Side-chain substitutions in a minibinder against an Alistipes DUF3244 protein

The target is a DUF3244 domain-containing protein from Alistipes.

Target sequence: MGQYKYGRRNQKLMTNLIFFGIPASWSLYLAVDYFQGDSSRGFFGLLPPEIRLYAFMSSLAIGIGVAYVGFRSMVKGSQIDGEIRLEAGRLRMDVRYGNRVEPVELEIRELTFVENDDERMRIASPGGEYIFNSSGFVSGDEYQKFRMEMTCEKYKK

Starting binder sequence: SSNDLIDVLQELLNALVAAKIDSQSIKDARRQVLKNVEQVYKGADQAAIIRDSLRRIEEALPEFNADKQARLRAIAEKLRALL

Folding the sequences together gives this model.
């Protein structure tokens, strides 16, 4: 019946690059510049000698912290990645559990719609909760079509 | 019939989404369309659903340009025909 392409990694790439990847790379570049001892040309040449060690340690901590946050953001996104199919009152999709991808088939009438708004749809089943972000669909129009079809399948006899 | 009302409510949702308006009133209207679909299947009074949908269209019209207003008015006429 309905088929929807869903992908978390593609829609997050630019966000992670801008808000975590570039600042993390800049902080690590400054730390490497300190360690290599070319401070007369670099940022650390501008600092009083008595605070250079603390500045280096801070740059390293910030770079590692931002990189970790960015990595966690990429990993903690939606576990659904691929095609979502609605057939015969059932929702079929592939779900990632760690290193494994397992097919999941849910009876739509038995689901609970925990959230159902313009930004995301959260559904609950006995096996767990699944989140469909609007940004994971090809377009907002595709997400709204998915919401309508899920609603119709849940309540139609 | 119930299927006819569902089809018109689907047209209404599509029109509200196509406008790409981020105002809270339009977000509320989209949410109410989906709630009204649920109510149709639960056997709620269809005339009440149609009247609520017509009221929501009238409240939304000022936020739309003339072409989109015409689309919403056409949907309203379809709703009135189902009364």
């Amino acid at each position: 019946m309905g088929q929807y392409k869903y992908g978390r990694r593609n829609q997050k790439l630019m966000t992670n690059l801008i808000f975590f990847g570039i600042p993390a790379s800049w902080s690590l570049y400054l730390a490497v510049d300190y360690f290599q001892g070319d401070s007369s040309r670099g940022f650390f040449g501008l600092l009083p000698p008595e605070i250079r060690l603390y500045a280096f340690m801070s740059s390293l901590a910030i770079g590692i912290g931002v990189a970790y946050v960015g990595f966690r953001s990429m990993v903690k996104g939606s576990q659904i990645d691929g095609e979502i199919r609605l057939e015969a009152g059932r929702l079929r999709m592939d779900v990632r559990y760690g290193n494994r991808v397992e097919p999941v088939e849910l009876e739509i009438r038995e689901l609970t719609f925990v959230e159902n708004d313009d930004e995301r749809m959260r559904i609950a089943s006995p096996g767990g909760e699944y989140i469909f972000n609007s940004s994971g669909f090809v377009s907002g129009d595709e997400y709204q079509k998915f919401r309508m079809e899920m609603t119709c399948e849940k309540y139609k006899k | 019939s119930s299927n006819d009302l569902i089809d018109v409510l689907q047209e209404l949702l599509n029109a509200l989404v196509a406008a790409k308006i981020d105002s809270q009133s339009i977000k509320d209207a989209r949410r109410q369309v989906l709630k009204n679909v649920e109510q149709v299947y639960k056997g709620a009074d269809q005339a009440a659903i149609i009247r609520d949908s017509l009221r929501r269209i009238e409240e939304a019209l000022p936020e739309f340009n003339a072409d989109k207003q015409a689309r919403l008015r056409a949907i309203a006429e379809k709703l009135r025909a189902l009364l």

All structures and binding effects described here are computed predictions rather than measurements.

The starting binder is the first template, and L34N, in its second helix, is predicted to bind worse. Binder L34 rests against target R147 and M148, whereas the asparagine variant cannot be placed reliably on the target. A polar amide is probably a poor partner for methionine and the aliphatic stem of arginine.

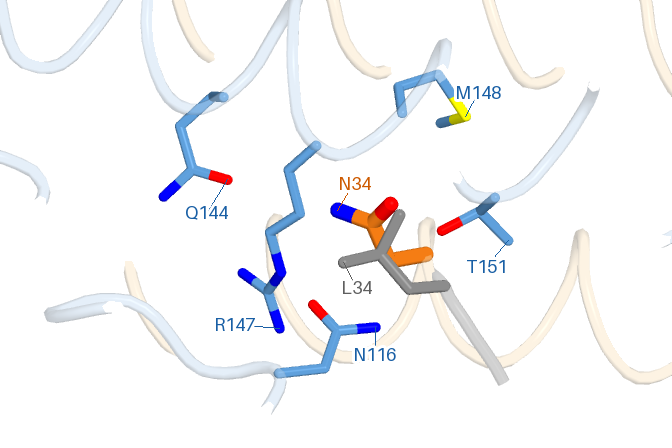
L34N, with the old side chain in gray, the new one in orange and target residues, including R147, M148 and T151, in blue. These views use one predicted model apiece and draw its polar contacts as dashes; the text counts only contacts that most of the models share.

E38M, a turn further along the helix, is expected to give a much weaker binder. The template's glutamate lies against target Y155, and with methionine the binding mode becomes uncertain. An aromatic neighbor evidently does not guarantee that a more hydrophobic side chain will fit.

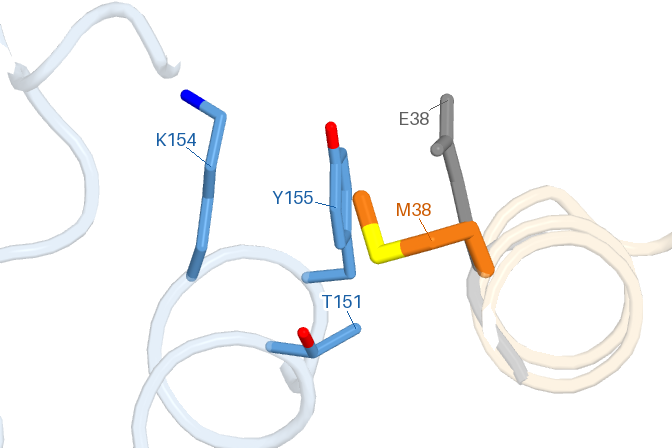
E38M laid onto the template's pose, with target T151, K154 and Y155.

The variant L9G, in the first helix, is predicted to bind far worse. Binder L9 only grazes target M148, so direct contact hardly explains why the variant has no well-defined placement. Glycine favors helices poorly and removes hydrophobic bulk, which suggests damage to the binder's own fold.

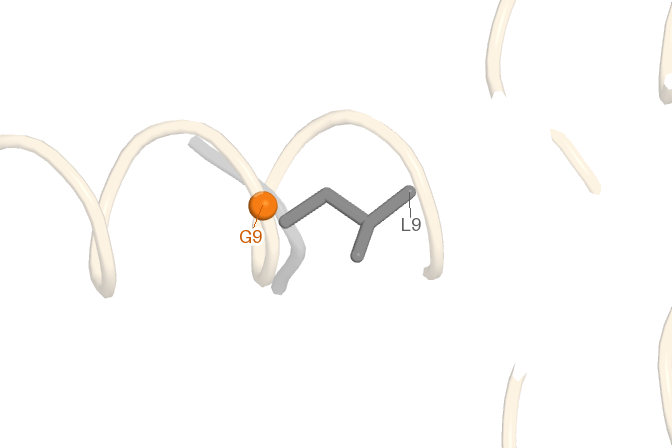
L9G laid onto the template's pose, with no target residue close enough to be drawn.

With E38Y, the design is expected to be a much weaker binder. Tyrosine might in principle stack with target Y155, the glutamate's partner, but no dependable complex emerges. Since methionine fares similarly, the position may need the charge of glutamate or may tolerate hydrophobic bulk poorly.

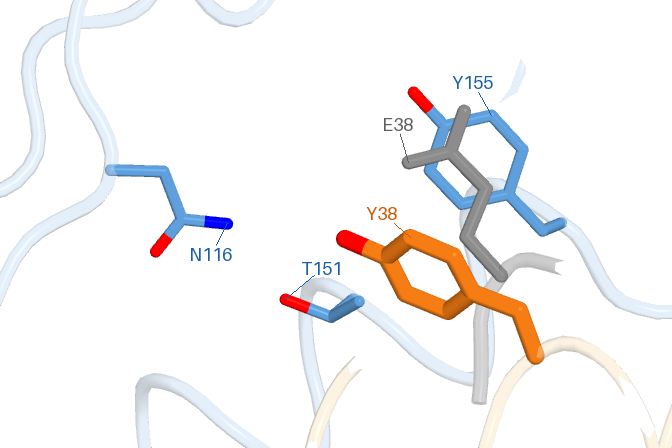
E38Y beside target N116, T151 and Y155.

V37W, in the second helix, is predicted to bind far worse than the template. The valine nestles against target M148 and T151, while the tryptophan variant finds no convincing position. The likely inference is that a space suited to a small branched side chain cannot hold an indole ring.

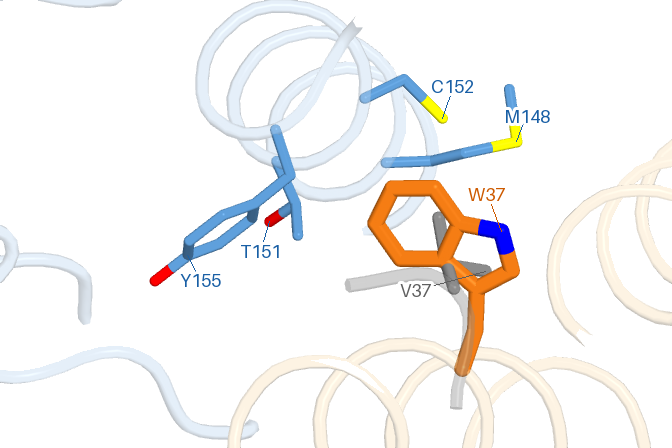
V37W with target M148, T151, C152 and Y155.

A weaker binder is expected from K42I, late in the second helix. Binder K42 leans on target Y155, and with isoleucine the arrangement of the complex is in doubt. Lysine can lay a long chain and a positive charge against an aromatic ring, which the shorter, branched isoleucine probably cannot imitate.

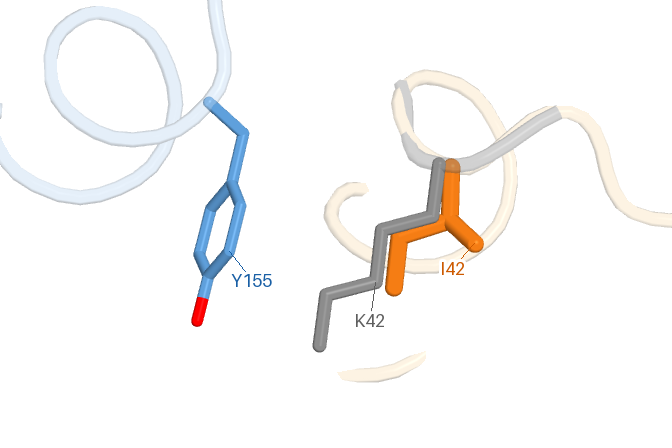
K42I next to target Y155.

Y41F is predicted to bind about as well as the template, which stays unchanged. From the second helix, phenylalanine meets target C152, Y155 and K156 just as tyrosine does. The hydroxyl group therefore appears to contribute little.

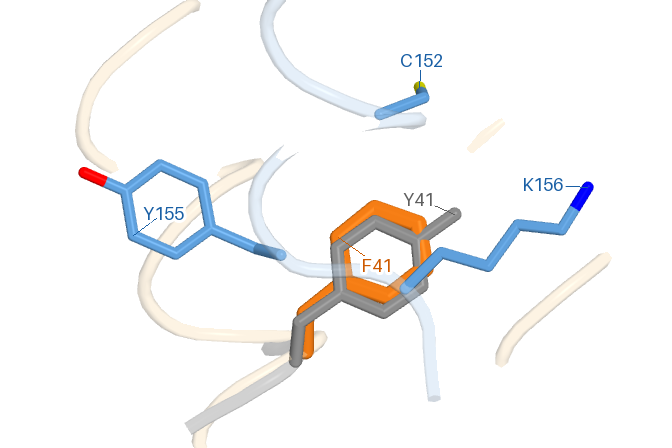
Y41F with target C152, Y155 and K156.

The substitution L34T is expected to make a much weaker binder. The leucine's contacts with target R147 and M148 give way to a complex that cannot be modelled with confidence. Threonine, like asparagine, is shorter, more polar and less suited to a helix than leucine, so both variants point to a need for nonpolar reach here.

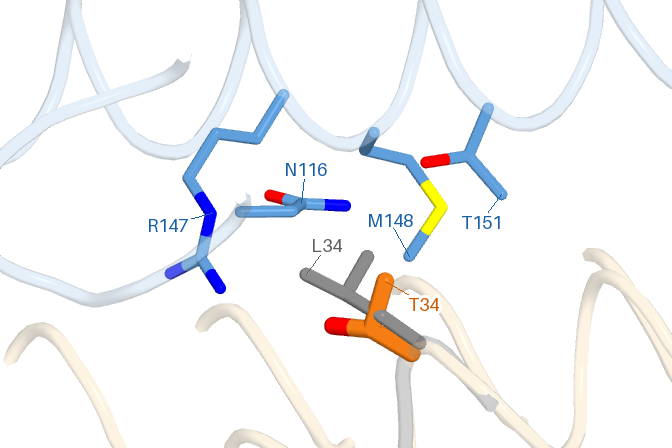
L34T laid onto the template's pose, with target N116, R147, M148 and T151.

Y41M leaves predicted binding essentially unchanged and is not adopted. Methionine keeps the tyrosine's contacts with target C152, Y155 and K156. An aromatic ring seems to offer no advantage here over a flexible side chain of substantial size.

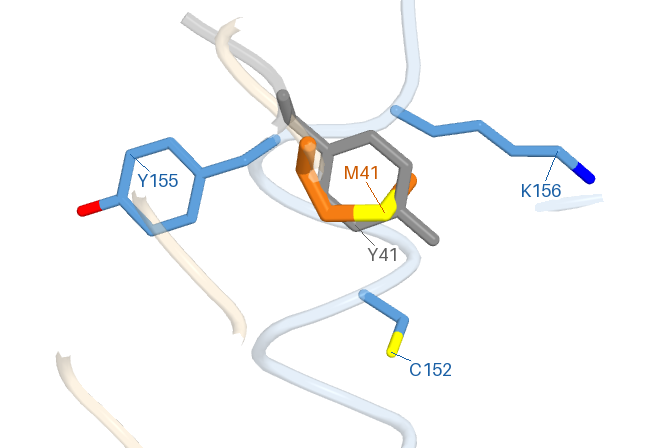
Y41M with target C152, Y155 and K156.

Y41G is predicted to bind far better and becomes the template. Where tyrosine lies against target C152, Y155 and K156, glycine only brushes Y155 and K157, and the binder shifts on the target. The start of the first helix now engages: binder N3 meets target K156 and hydrogen-bonds to the backbone of K157, while binder I6 settles against target C152. In exchange, binder Q10 and V37 lose contact with target M148, and binder R30 loses its salt bridge to target D118. Tyrosine, phenylalanine and methionine may all act as spacers that hold the first helix away from the end of the target chain.

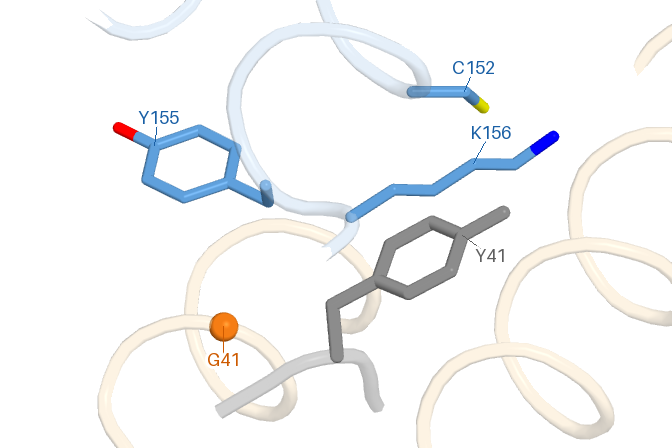
Y41G with target C152, Y155 and K156.

On this template, G41T is expected to be a much weaker binder, so glycine stays. The faint contact of glycine with target Y155 and K157 is replaced by an uncertain binding mode. The shifted arrangement may leave too little room even for a small branched side chain.

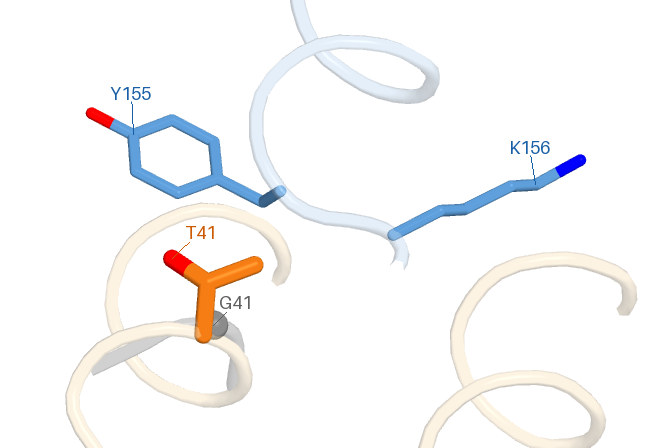
G41T laid onto the template's pose, with target Y155 and K156.

A18D, in the first helix, is predicted to bind better and is carried forward. Alanine has no lasting contact with the target, whereas aspartate forms a salt bridge with target K145, and the neighboring binder V17 also comes against that lysine. The gain plausibly comes from placing a complementary charge at an unused position on the edge of the interface.

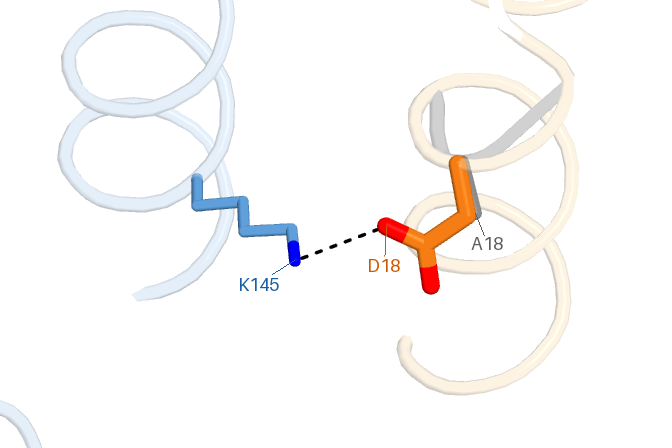
A18D beside target K145.

A stronger binder is expected from L13H, which joins Y41G and A18D in the template. Leucine at this first-helix position touches target M148, and histidine keeps that contact while also reaching Q144. Its flat ring may span the neighboring turns of the target helix more effectively. Elsewhere, binder Q10 regains target M148, binder N14 meets target K145 and binder R30 recovers its salt bridge to target D118, while V17 and R30 of the binder lose contact with M148. The benefit may thus be spread across the interface.

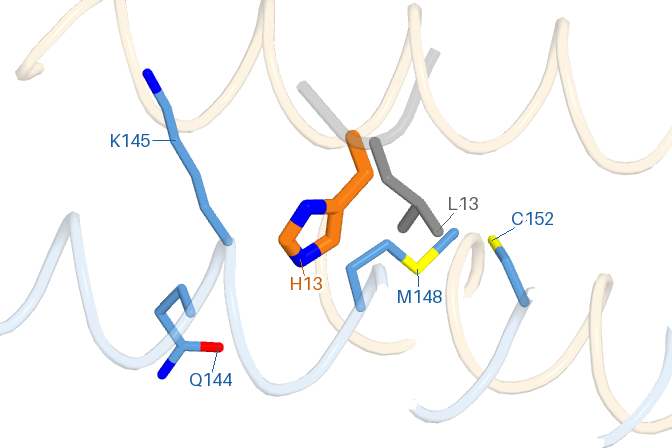
L13H with target Q144, K145, M148 and C152.

R30Y, in the second helix, is predicted to bind neither better nor worse, and the template keeps arginine. Binder R30 forms a salt bridge with target D118 and both touches and hydrogen-bonds to Q144, but it also sits near the like charge of target R147. Tyrosine retains only the packing against Q144, while binder R31 comes into contact with D118. Relief of repulsion and this new contact may offset the lost polar interactions.

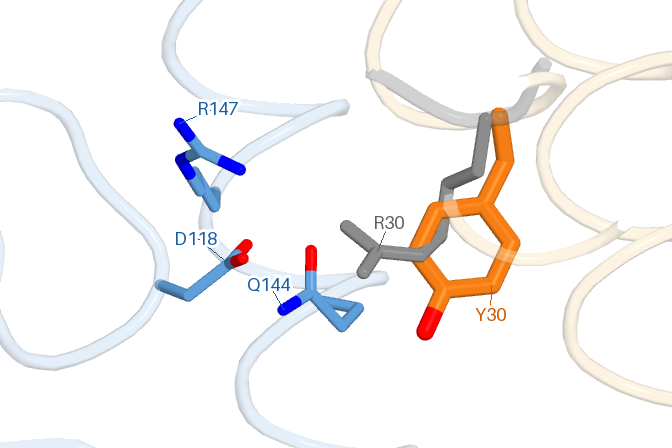
R30Y with target D118, Q144 and R147.

With H13F, the design is expected to be about as strong a binder as the template, and histidine is retained. Phenylalanine covers the same target residues, Q144 and M148, although binder R30 loses its interactions with target D118 and Q144. Ring shape therefore seems to matter more at position 13 than the polarity of histidine.

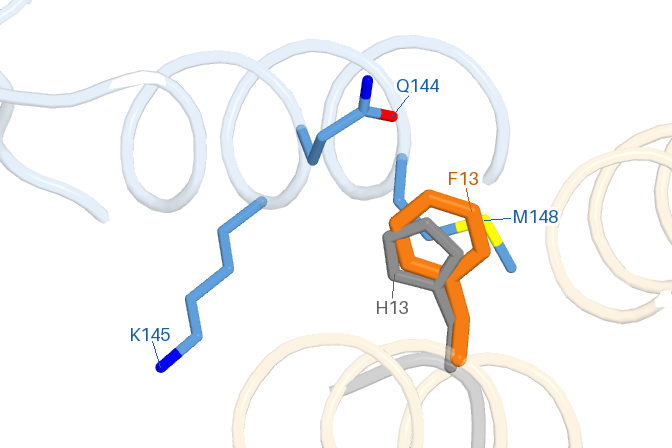
H13F with target Q144, K145 and M148.

A44G makes no appreciable difference to predicted binding and is not kept. The position lies in the loop after the binder's second helix, where neither alanine nor glycine contacts the target consistently, which probably accounts for the tolerance.

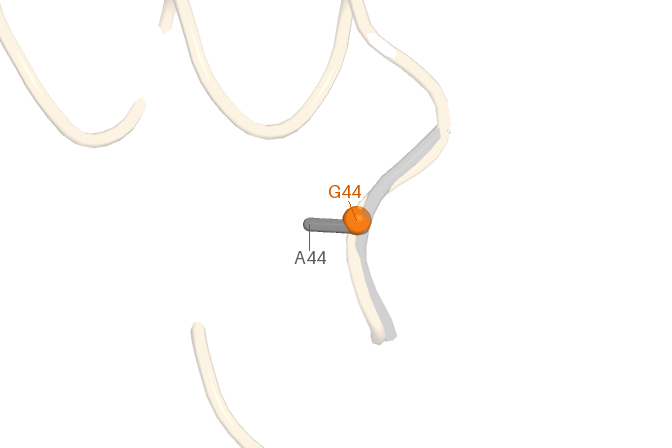
A44G, with no target residue close enough to be drawn.

The best design overall combines L13H, A18D and Y41G. It is predicted to bind far better than the starting binder, and its interface is modelled with confidence.

Final binder sequence: SSNDLIDVLQELHNALVDAKIDSQSIKDARRQVLKNVEQVGKGADQAAIIRDSLRRIEEALPEFNADKQARLRAIAEKLRALL

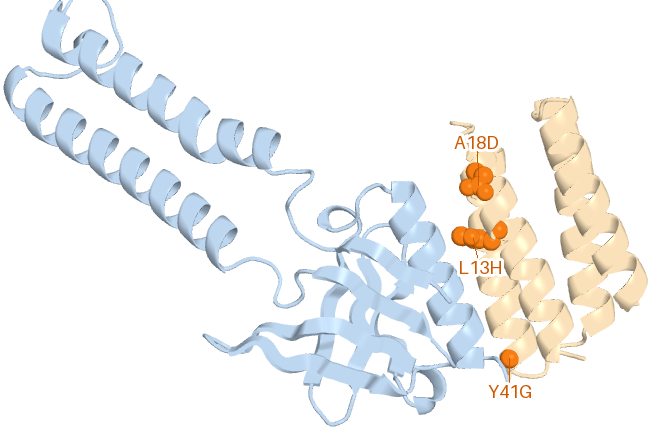
The whole final complex, with the target in pale blue, the binder in pale orange and the substitutions L13H, A18D and Y41G as orange spheres.

The predictions favor a binder that lays two helices along the target helix running from D141 to Y155. At the center, binder L34 and V37 cover target M148 and T151, with a nonpolar side chain of leucine's reach preferred at 34 and a compact one at 37. A ring at binder position 13, histidine or phenylalanine, spans target Q144 and M148. Binder E38 and K42 both meet target Y155, and these long, charged side chains are preferred to the more hydrophobic replacements tried. Glycine is favored at binder position 41, apparently because it lets N3 and I6 approach target C152, K156 and K157.

Around this center, the modelled interface pairs opposite charges. Binder D18 pairs with target K145, binder D7 with target K156, binder K20 with target D141, and binder R30 and R31 with target D118. Of these, only D18 is supported by a substitution that improves predicted binding, and R30 can give way to tyrosine at no evident cost. The predictions argue against short polar residues at binder position 34, a large ring at 37, hydrophobic replacements at 38 and 42, and any of the side chains tried at 41. They also disfavor glycine in place of binder L9, which seems to support the interface while scarcely touching the target.